Minibinder mutations at the surface of a Flavobacteriaceae carboxypeptidase regulatory-like domain

A phenylalanine on a loop, preceded by two glutamates, marks this site on the target, a carboxypeptidase regulatory-like domain-containing protein from Flavobacteriaceae. The binder is a 77-residue, largely helical minibinder. Nothing here rests on a binding measurement: every structure and every effect is a prediction.

Target sequence: MKKLLVLFFVAICFACSGDDDTGTEEPVPCTEEFVYGLSVQVRDAATGAIISGGVTVVAQDGTYTETLDFMFDTHVGAGERPGVYTLTASKEGFVTKMAGPVTVELTEDMCHVITESVTIKLEAN

Starting design: QPLFFFQPGASEEFREYLRAFLRLYLRTGDAEEALRLLAAAYPDEEYYQIIANFFRKHPDYAERPRVRERIREFLQQ

Computed backbone of the complex, before any changes:
């Protein structure tokens, strides 16, 4: 009686396992694209215009700190780096502004970050 | 379409600057040397800093063999 019950439970487990598609799919390699986690526009609060000069944007995630790079109309950074970022935008003659926290996450396949777009409006002193 | 390490919205002038840089980079194997050669021919402080800042922050990324293949594909467009 005890041996037959053990065999019965084992047979049930095998029957359940036999229904799975156990084929192993080769993972698709990550692309070599470089994705920024942060894309920050800084605008004049009074005019709505992009401020293209003299703005510093710093991103911070705990002890990690990065000065974002100005590229055309945006400040970019956190390249391929997930995290929870506080942003500080400053310019001479303007009130320093903070934004965030901004959560930068990986894609589902863990290959890249998902870019977070942020607008910060600065007010003149 | 963004390039693999630059944002969309680049002007056609910057795209030509970038192509010239990438051709020099593939030939020299050295981003600093390619930038010095390019700056001598096409002095543009803004474009120079965009590329220099990327390689300063990501010195190992653009040296990957698969990234070099992507650069060649971009240059053929």

That phenylalanine is target F34. In the starting complex it lies against binder F54, H58 and Y61 and shares a backbone hydrogen bond with binder F4. Target M71 and F72 form another hydrophobic patch, contacted by binder I50 among others. Acidic target residues E32, E66 and D69 form salt bridges with basic binder side chains.

Each design is made from, and compared with, the best so far, called the reference. The starting design is the first reference. All mutations are in the binder.

Design 1. F54->V replaces a helix 3 residue that rests against target F34. By the model, the variant is far less likely to bind, and it is set aside. It has no reliable placement on the target. Valine is short and lacks a ring, so it probably cannot cover F34 as phenylalanine does.

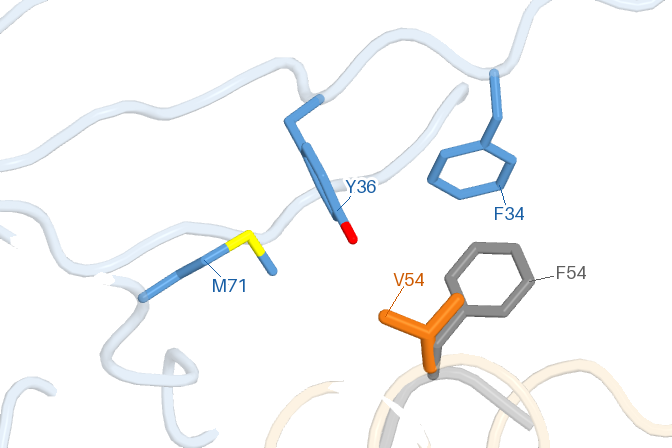
F54->V overlaid on the reference pose near target F34, Y36 and M71, with the old side chain gray, the new one orange and target residues blue. These views use one predicted model apiece and draw its polar contacts as dashes; only those that persist from model to model count as bonds in the text.

Design 2. N53->K and H58->Q change a helix 3 contact with target D69 and a loop contact with target F34. The pair is predicted to diminish binding sharply and is dropped. The model finds no dependable complex. Losing the histidine ring beside F34 may outweigh any attraction between lysine and D69, but the two effects cannot be separated.

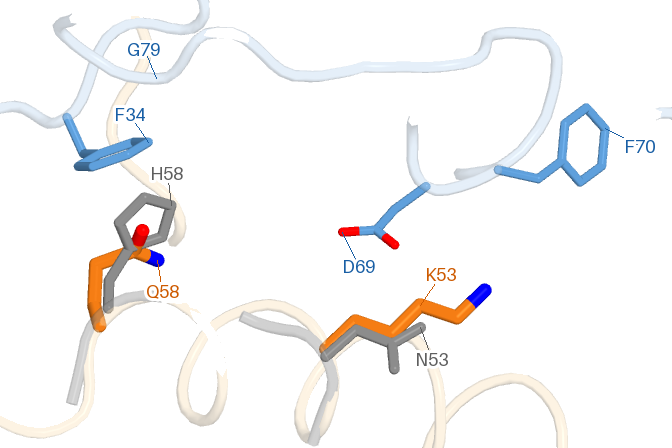
N53->K and H58->Q overlaid on the reference pose, with target F34, D69, F70 and G79.

Design 3. L3->I alters an N-terminal loop residue that has no lasting contact with the target. Predicted binding is essentially unchanged, so the reference stands. The pose shifts: I3 meets target E33, F34 and V35, while binder Q1 and P2 reach target T115. These added contacts bring no evident advantage.

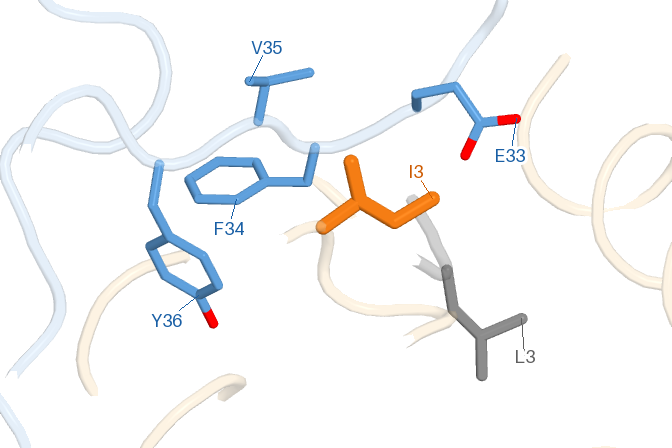
L3->I, with the old binder overlaid on the new pose, beside target E33, F34, V35 and Y36.

Design 4. I50->L exchanges isomers at a helix 3 position touching target M71 and F72. The model makes this design much less likely to bind, and I50 stays. The binder can no longer be placed with confidence. Since the two residues match in size and differ in branching, the patch appears sensitive to side-chain shape.

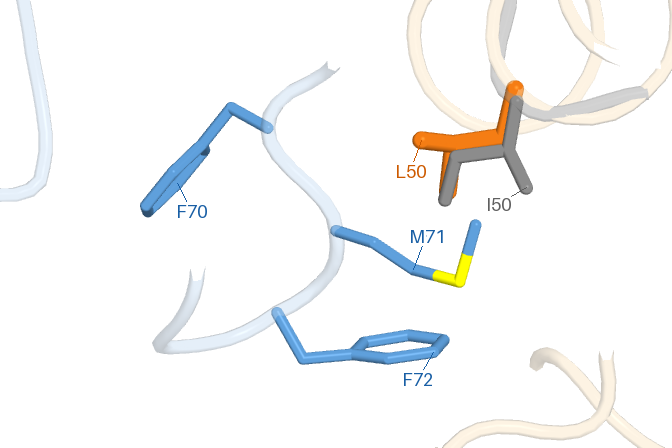
I50->L overlaid on the reference pose, next to target F70, M71 and F72.

Design 5. F54->I and K57->E both fall in helix 3. F54 contacts target F34, while K57 forms salt bridges with target E66 and D69 and a hydrogen bond to the backbone of target T67. Together the mutations are predicted to diminish binding greatly, and neither is kept. No credible pose emerges. Either could be responsible, as one removes a ring and the other puts a negative charge beside two carboxylates.

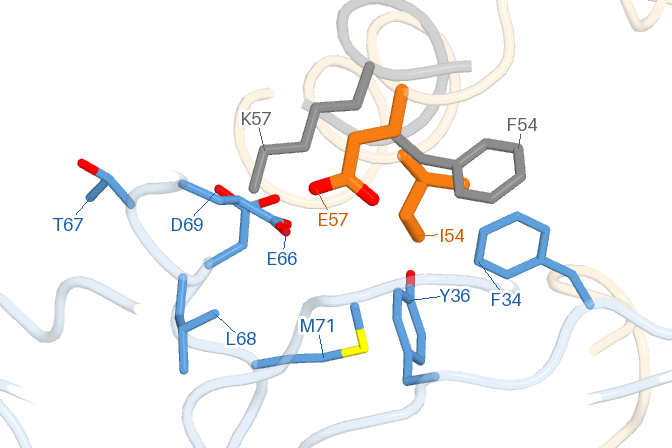
F54->I and K57->E overlaid on the reference pose, with target residues including F34, E66, T67 and D69.

Design 6. F14->M and I50->M replace a helix 1 contact with target F72 and the helix 3 contact with target M71 and F72. The resulting binder is far less likely to bind, by the model, and is discarded. Its position on the target is uncertain. Two flexible methionines may cover this patch less well than the stiffer originals, though their separate shares are unknown.

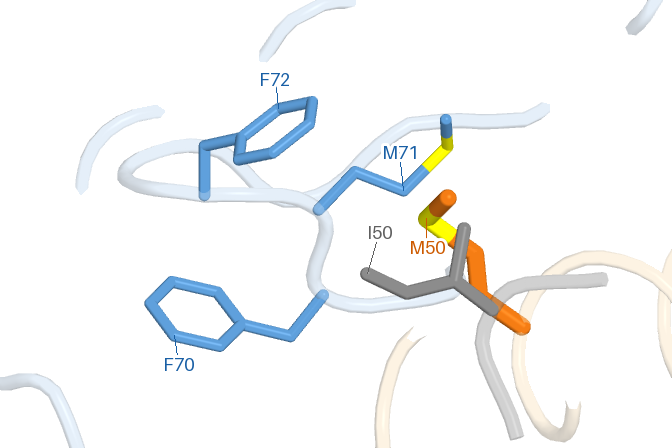
I50->M beside target F70, M71 and F72.

Design 7. G9->Y introduces a large ring at a loop position that only grazes target F72. This is predicted to diminish binding severely, so the glycine is retained. No well-defined complex remains. The loop may need a backbone conformation that suits glycine, or there may be no room for tyrosine.

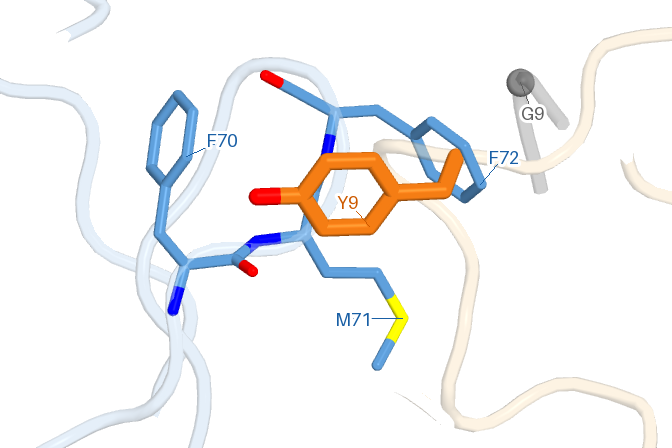
G9->Y overlaid on the reference pose, near target F70, M71 and F72.

Design 8. F5->I and H58->Y change two loop residues: F5 brushes target F34 and Y36, and H58 lies against target F34. By the model, this design is more likely to bind, and it becomes the reference. I5 now sits against F34. Y58 contacts target F34, Y36 and G79 and hydrogen-bonds to the G79 backbone. The longer, hydroxyl-tipped ring and the closer contact at position 5 could both contribute, and neither is tested alone.

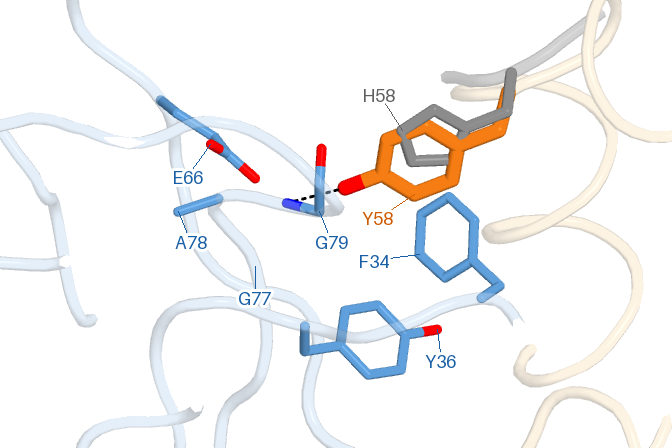
H58->Y among target F34, Y36, E66, G77, A78 and G79.

Design 9. N53->R changes the neighbor of target D69, and R70->F replaces a helix 5 arginine that forms a salt bridge with target E33. The combination is predicted to diminish binding and is not carried forward. R53 touches D69 without forming a salt bridge, F70 lies against target E32 and E33, and binder Q7 gains a contact with target F72. Trading a charge pair for a hydrophobic ring beside two glutamates is a plausible cost, although R53 may share in it.

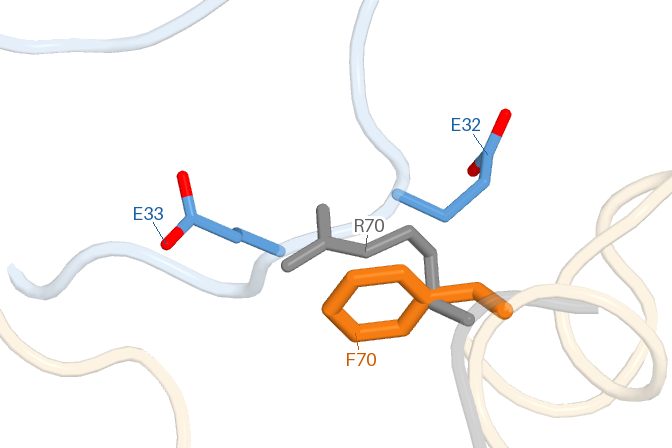
R70->F, with the old binder overlaid on the new pose, beside target E32 and E33.

Design 10. A31->L enlarges a helix 2 residue with no regular target contact. The mutation is predicted to boost binding and joins the reference. L31 also stays off the target, but binder F6 gains a contact with target M71. The effect is presumably indirect, perhaps through tighter packing within the binder.

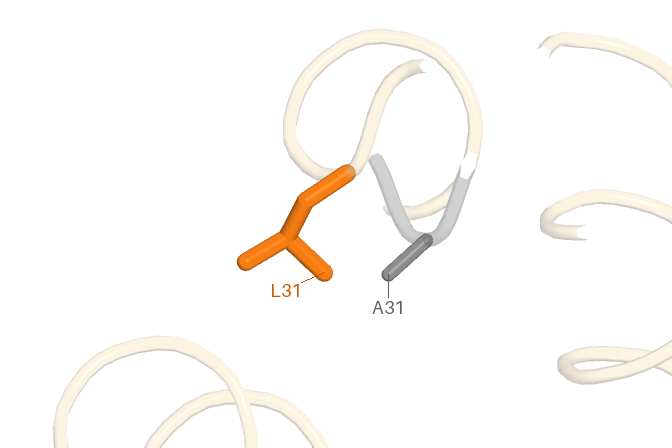
A31->L, with no target residue close enough to be shown.

Design 11. I50->W places the largest side chain where isoleucine meets target M71 and F72. The model rates the variant less likely to bind, and the reference is unchanged. W50 keeps both contacts and adds a hydrogen bond to the backbone of target F70. The loss is milder than with leucine in design 4, but it again suggests that isoleucine's shape fits best, even against a residue offering an extra bond.

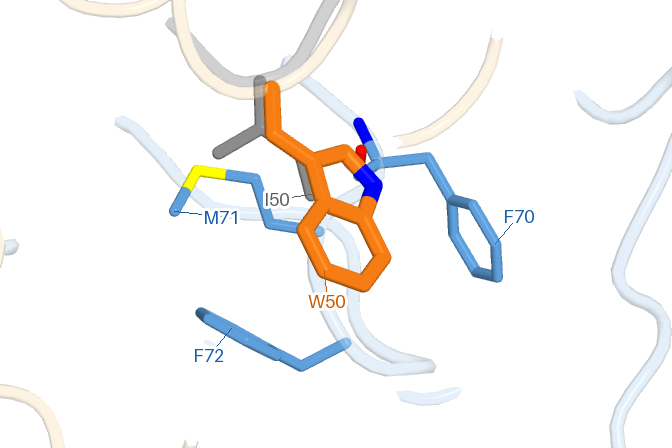
I50->W against target F70, M71 and F72.

Design 12. I5->W and N53->Y put aromatic residues at positions that touch target F34 and D69, respectively. They are predicted to diminish binding substantially, and both are rejected. The model cannot settle on a bound arrangement. Crowding at either position could be the cause. Every design that replaces N53 has lost ground, though always with a second mutation present.

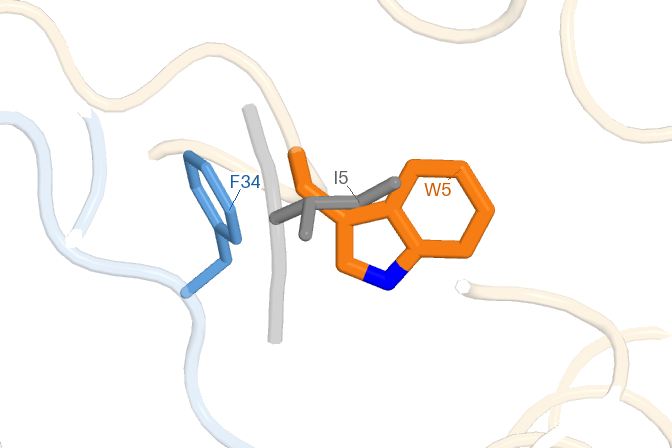
I5->W overlaid on the reference pose, next to target F34.

Design 13. F54->M replaces a ring that, in the current reference, contacts both target F34 and Y36. With methionine, the design is much less likely to bind, by the model, so F54 remains. No trustworthy pose is obtained. Taken with the valine and isoleucine variants, this suggests that hydrophobicity is not enough and that a flat aromatic face is needed.

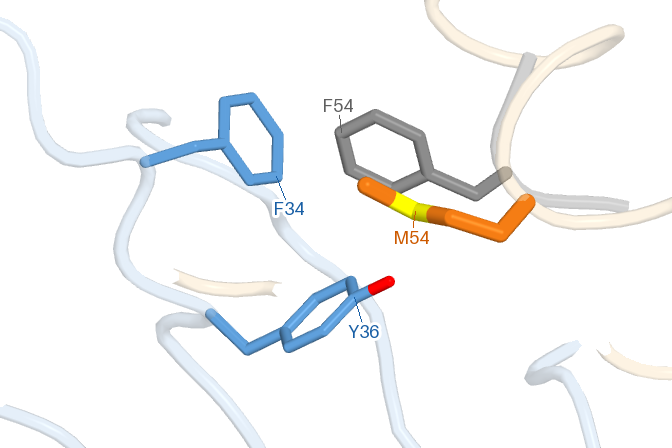
F54->M near target F34 and Y36.

Design 14. F14->H changes a contact with target F72, and Y58->L replaces the ring that touches target F34 and G79 and hydrogen-bonds to the G79 backbone. The two are predicted to diminish binding steeply and are left behind. The modelled complex becomes unreliable. Histidine is more polar than phenylalanine, and leucine has neither ring nor hydroxyl, so either change could account for the loss.

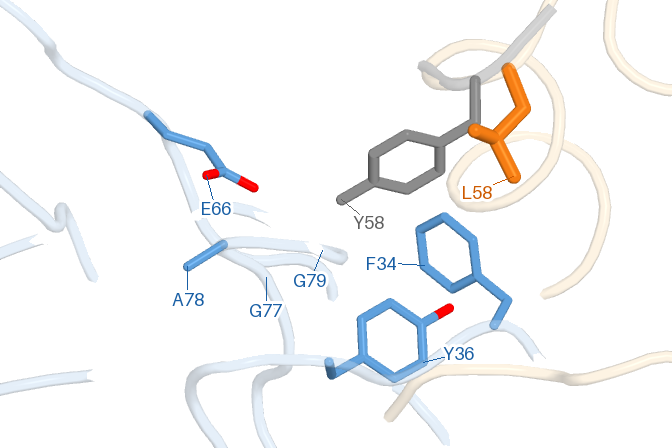
Y58->L overlaid on the reference pose, with target residues including F34, Y36 and G79.

Design 15. L3->I and L37->R alter a loop residue and a helix 2 residue, neither in consistent contact with the target. By the model, the design is about as likely to bind as the reference, which is retained. I3 skims target E33, and R37 stays clear of the target. Binder Y58 regains a contact with target Y36 that had lapsed, while binder F4 loses one with target E33. These small changes may offset each other.

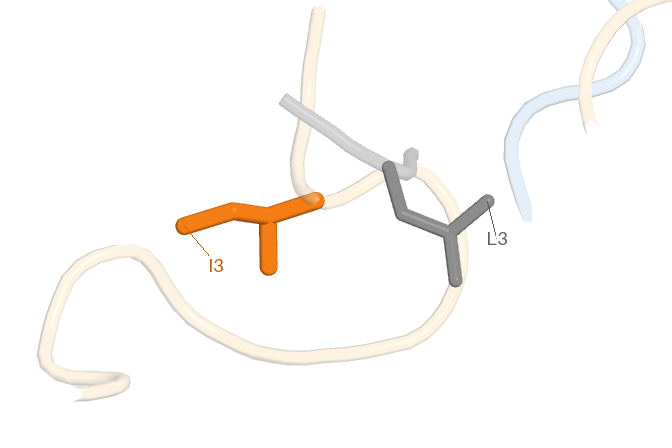
L3->I, with the old binder overlaid on the new pose and no target residue close enough to be shown.

Design 16. L3->I is made alone on the current reference, where L3 still has no stable target contact. Predicted binding holds about level, and the mutation is not adopted. I3 lightly touches target E33 and F34, and binder F4 again loses its contact with E33. Position 3 appears indifferent to the choice between these isomers.

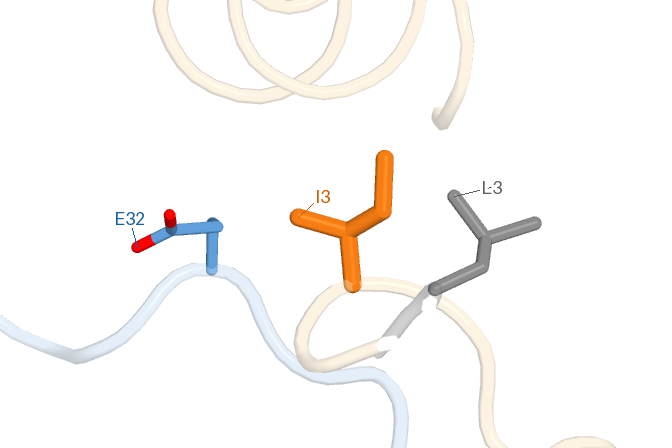
L3->I, with the old binder overlaid on the new pose, near target E32.

Design 17. L37->R and P59->R introduce arginines into helices 2 and 4, at positions without persistent target contacts. The pair is predicted to boost binding, and this design becomes the reference. Neither arginine engages the target, but binder Y58 picks up target Y36. That contact also appears in design 15 without a gain, so the contacts do not explain the result. Added positive charge facing an acidic target, or removal of the proline next to Y58, may help, but P59->R is never tested alone.

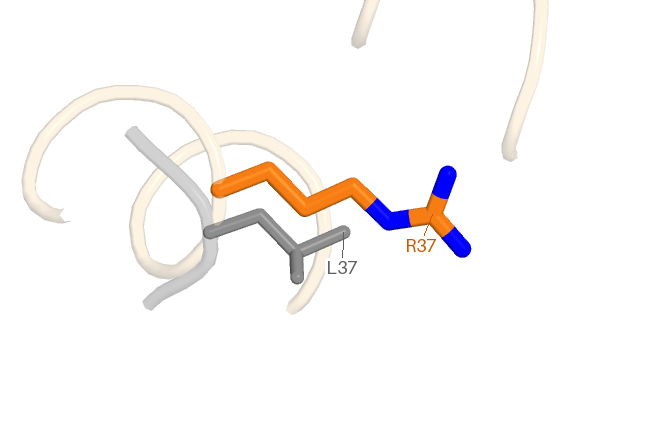
L37->R, with no target residue close enough to be shown.

Design 17 is the best overall. It carries F5->I, A31->L, L37->R, H58->Y and P59->R. By the model, it is far more likely to bind than the starting design, and its interface is predicted with confidence.

Final design: QPLFIFQPGASEEFREYLRAFLRLYLRTGDLEEALRRLAAAYPDEEYYQIIANFFRKYRDYAERPRVRERIREFLQQ

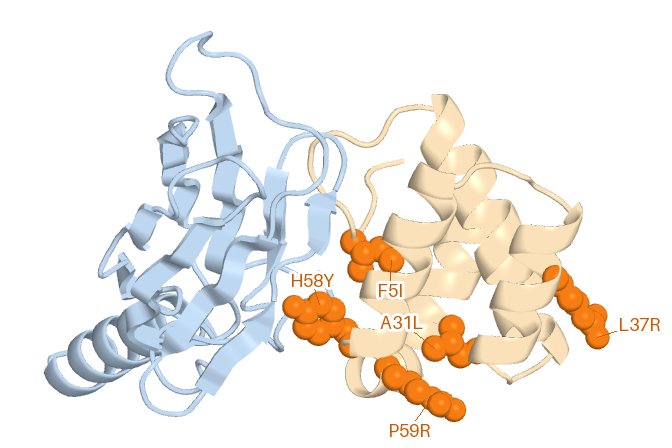
The whole final complex, with the target pale blue, the binder pale orange and side chains that differ from the start as orange spheres.

The predictions favor a binder that surrounds target F34 with rings. Phenylalanine at binder position 54 has the clearest support. Tyrosine at 58 adds contact with target Y36 and a hydrogen bond to the backbone of target G79, while binder I5, Y61 and the backbone hydrogen bond from F4 complete the cluster. At target M71 and F72, the favored arrangement is isoleucine at binder position 50, flanked by F6 and F14, with glycine kept at 9.

Along the acidic edges, the favored design keeps binder K57 against target E66 and D69, R66 against target E32, and the compact, polar N53 beside D69. It also retains R70. The evidence for these residues is weaker, since they are either untested or changed only in pairs. Leucine at 31 and the arginine pair at 37 and 59 appear to help without touching the target.

The predictions argue against non-aromatic residues at 54, reshaping I50 and placing a bulky ring at 9. Less certainly, they disfavor reversing the charge at 57, removing the ring at 58, replacing F14, and enlarging position 53 or putting tryptophan at 5. Extra contacts alone, as at positions 3 and 50, are not enough to boost predicted binding.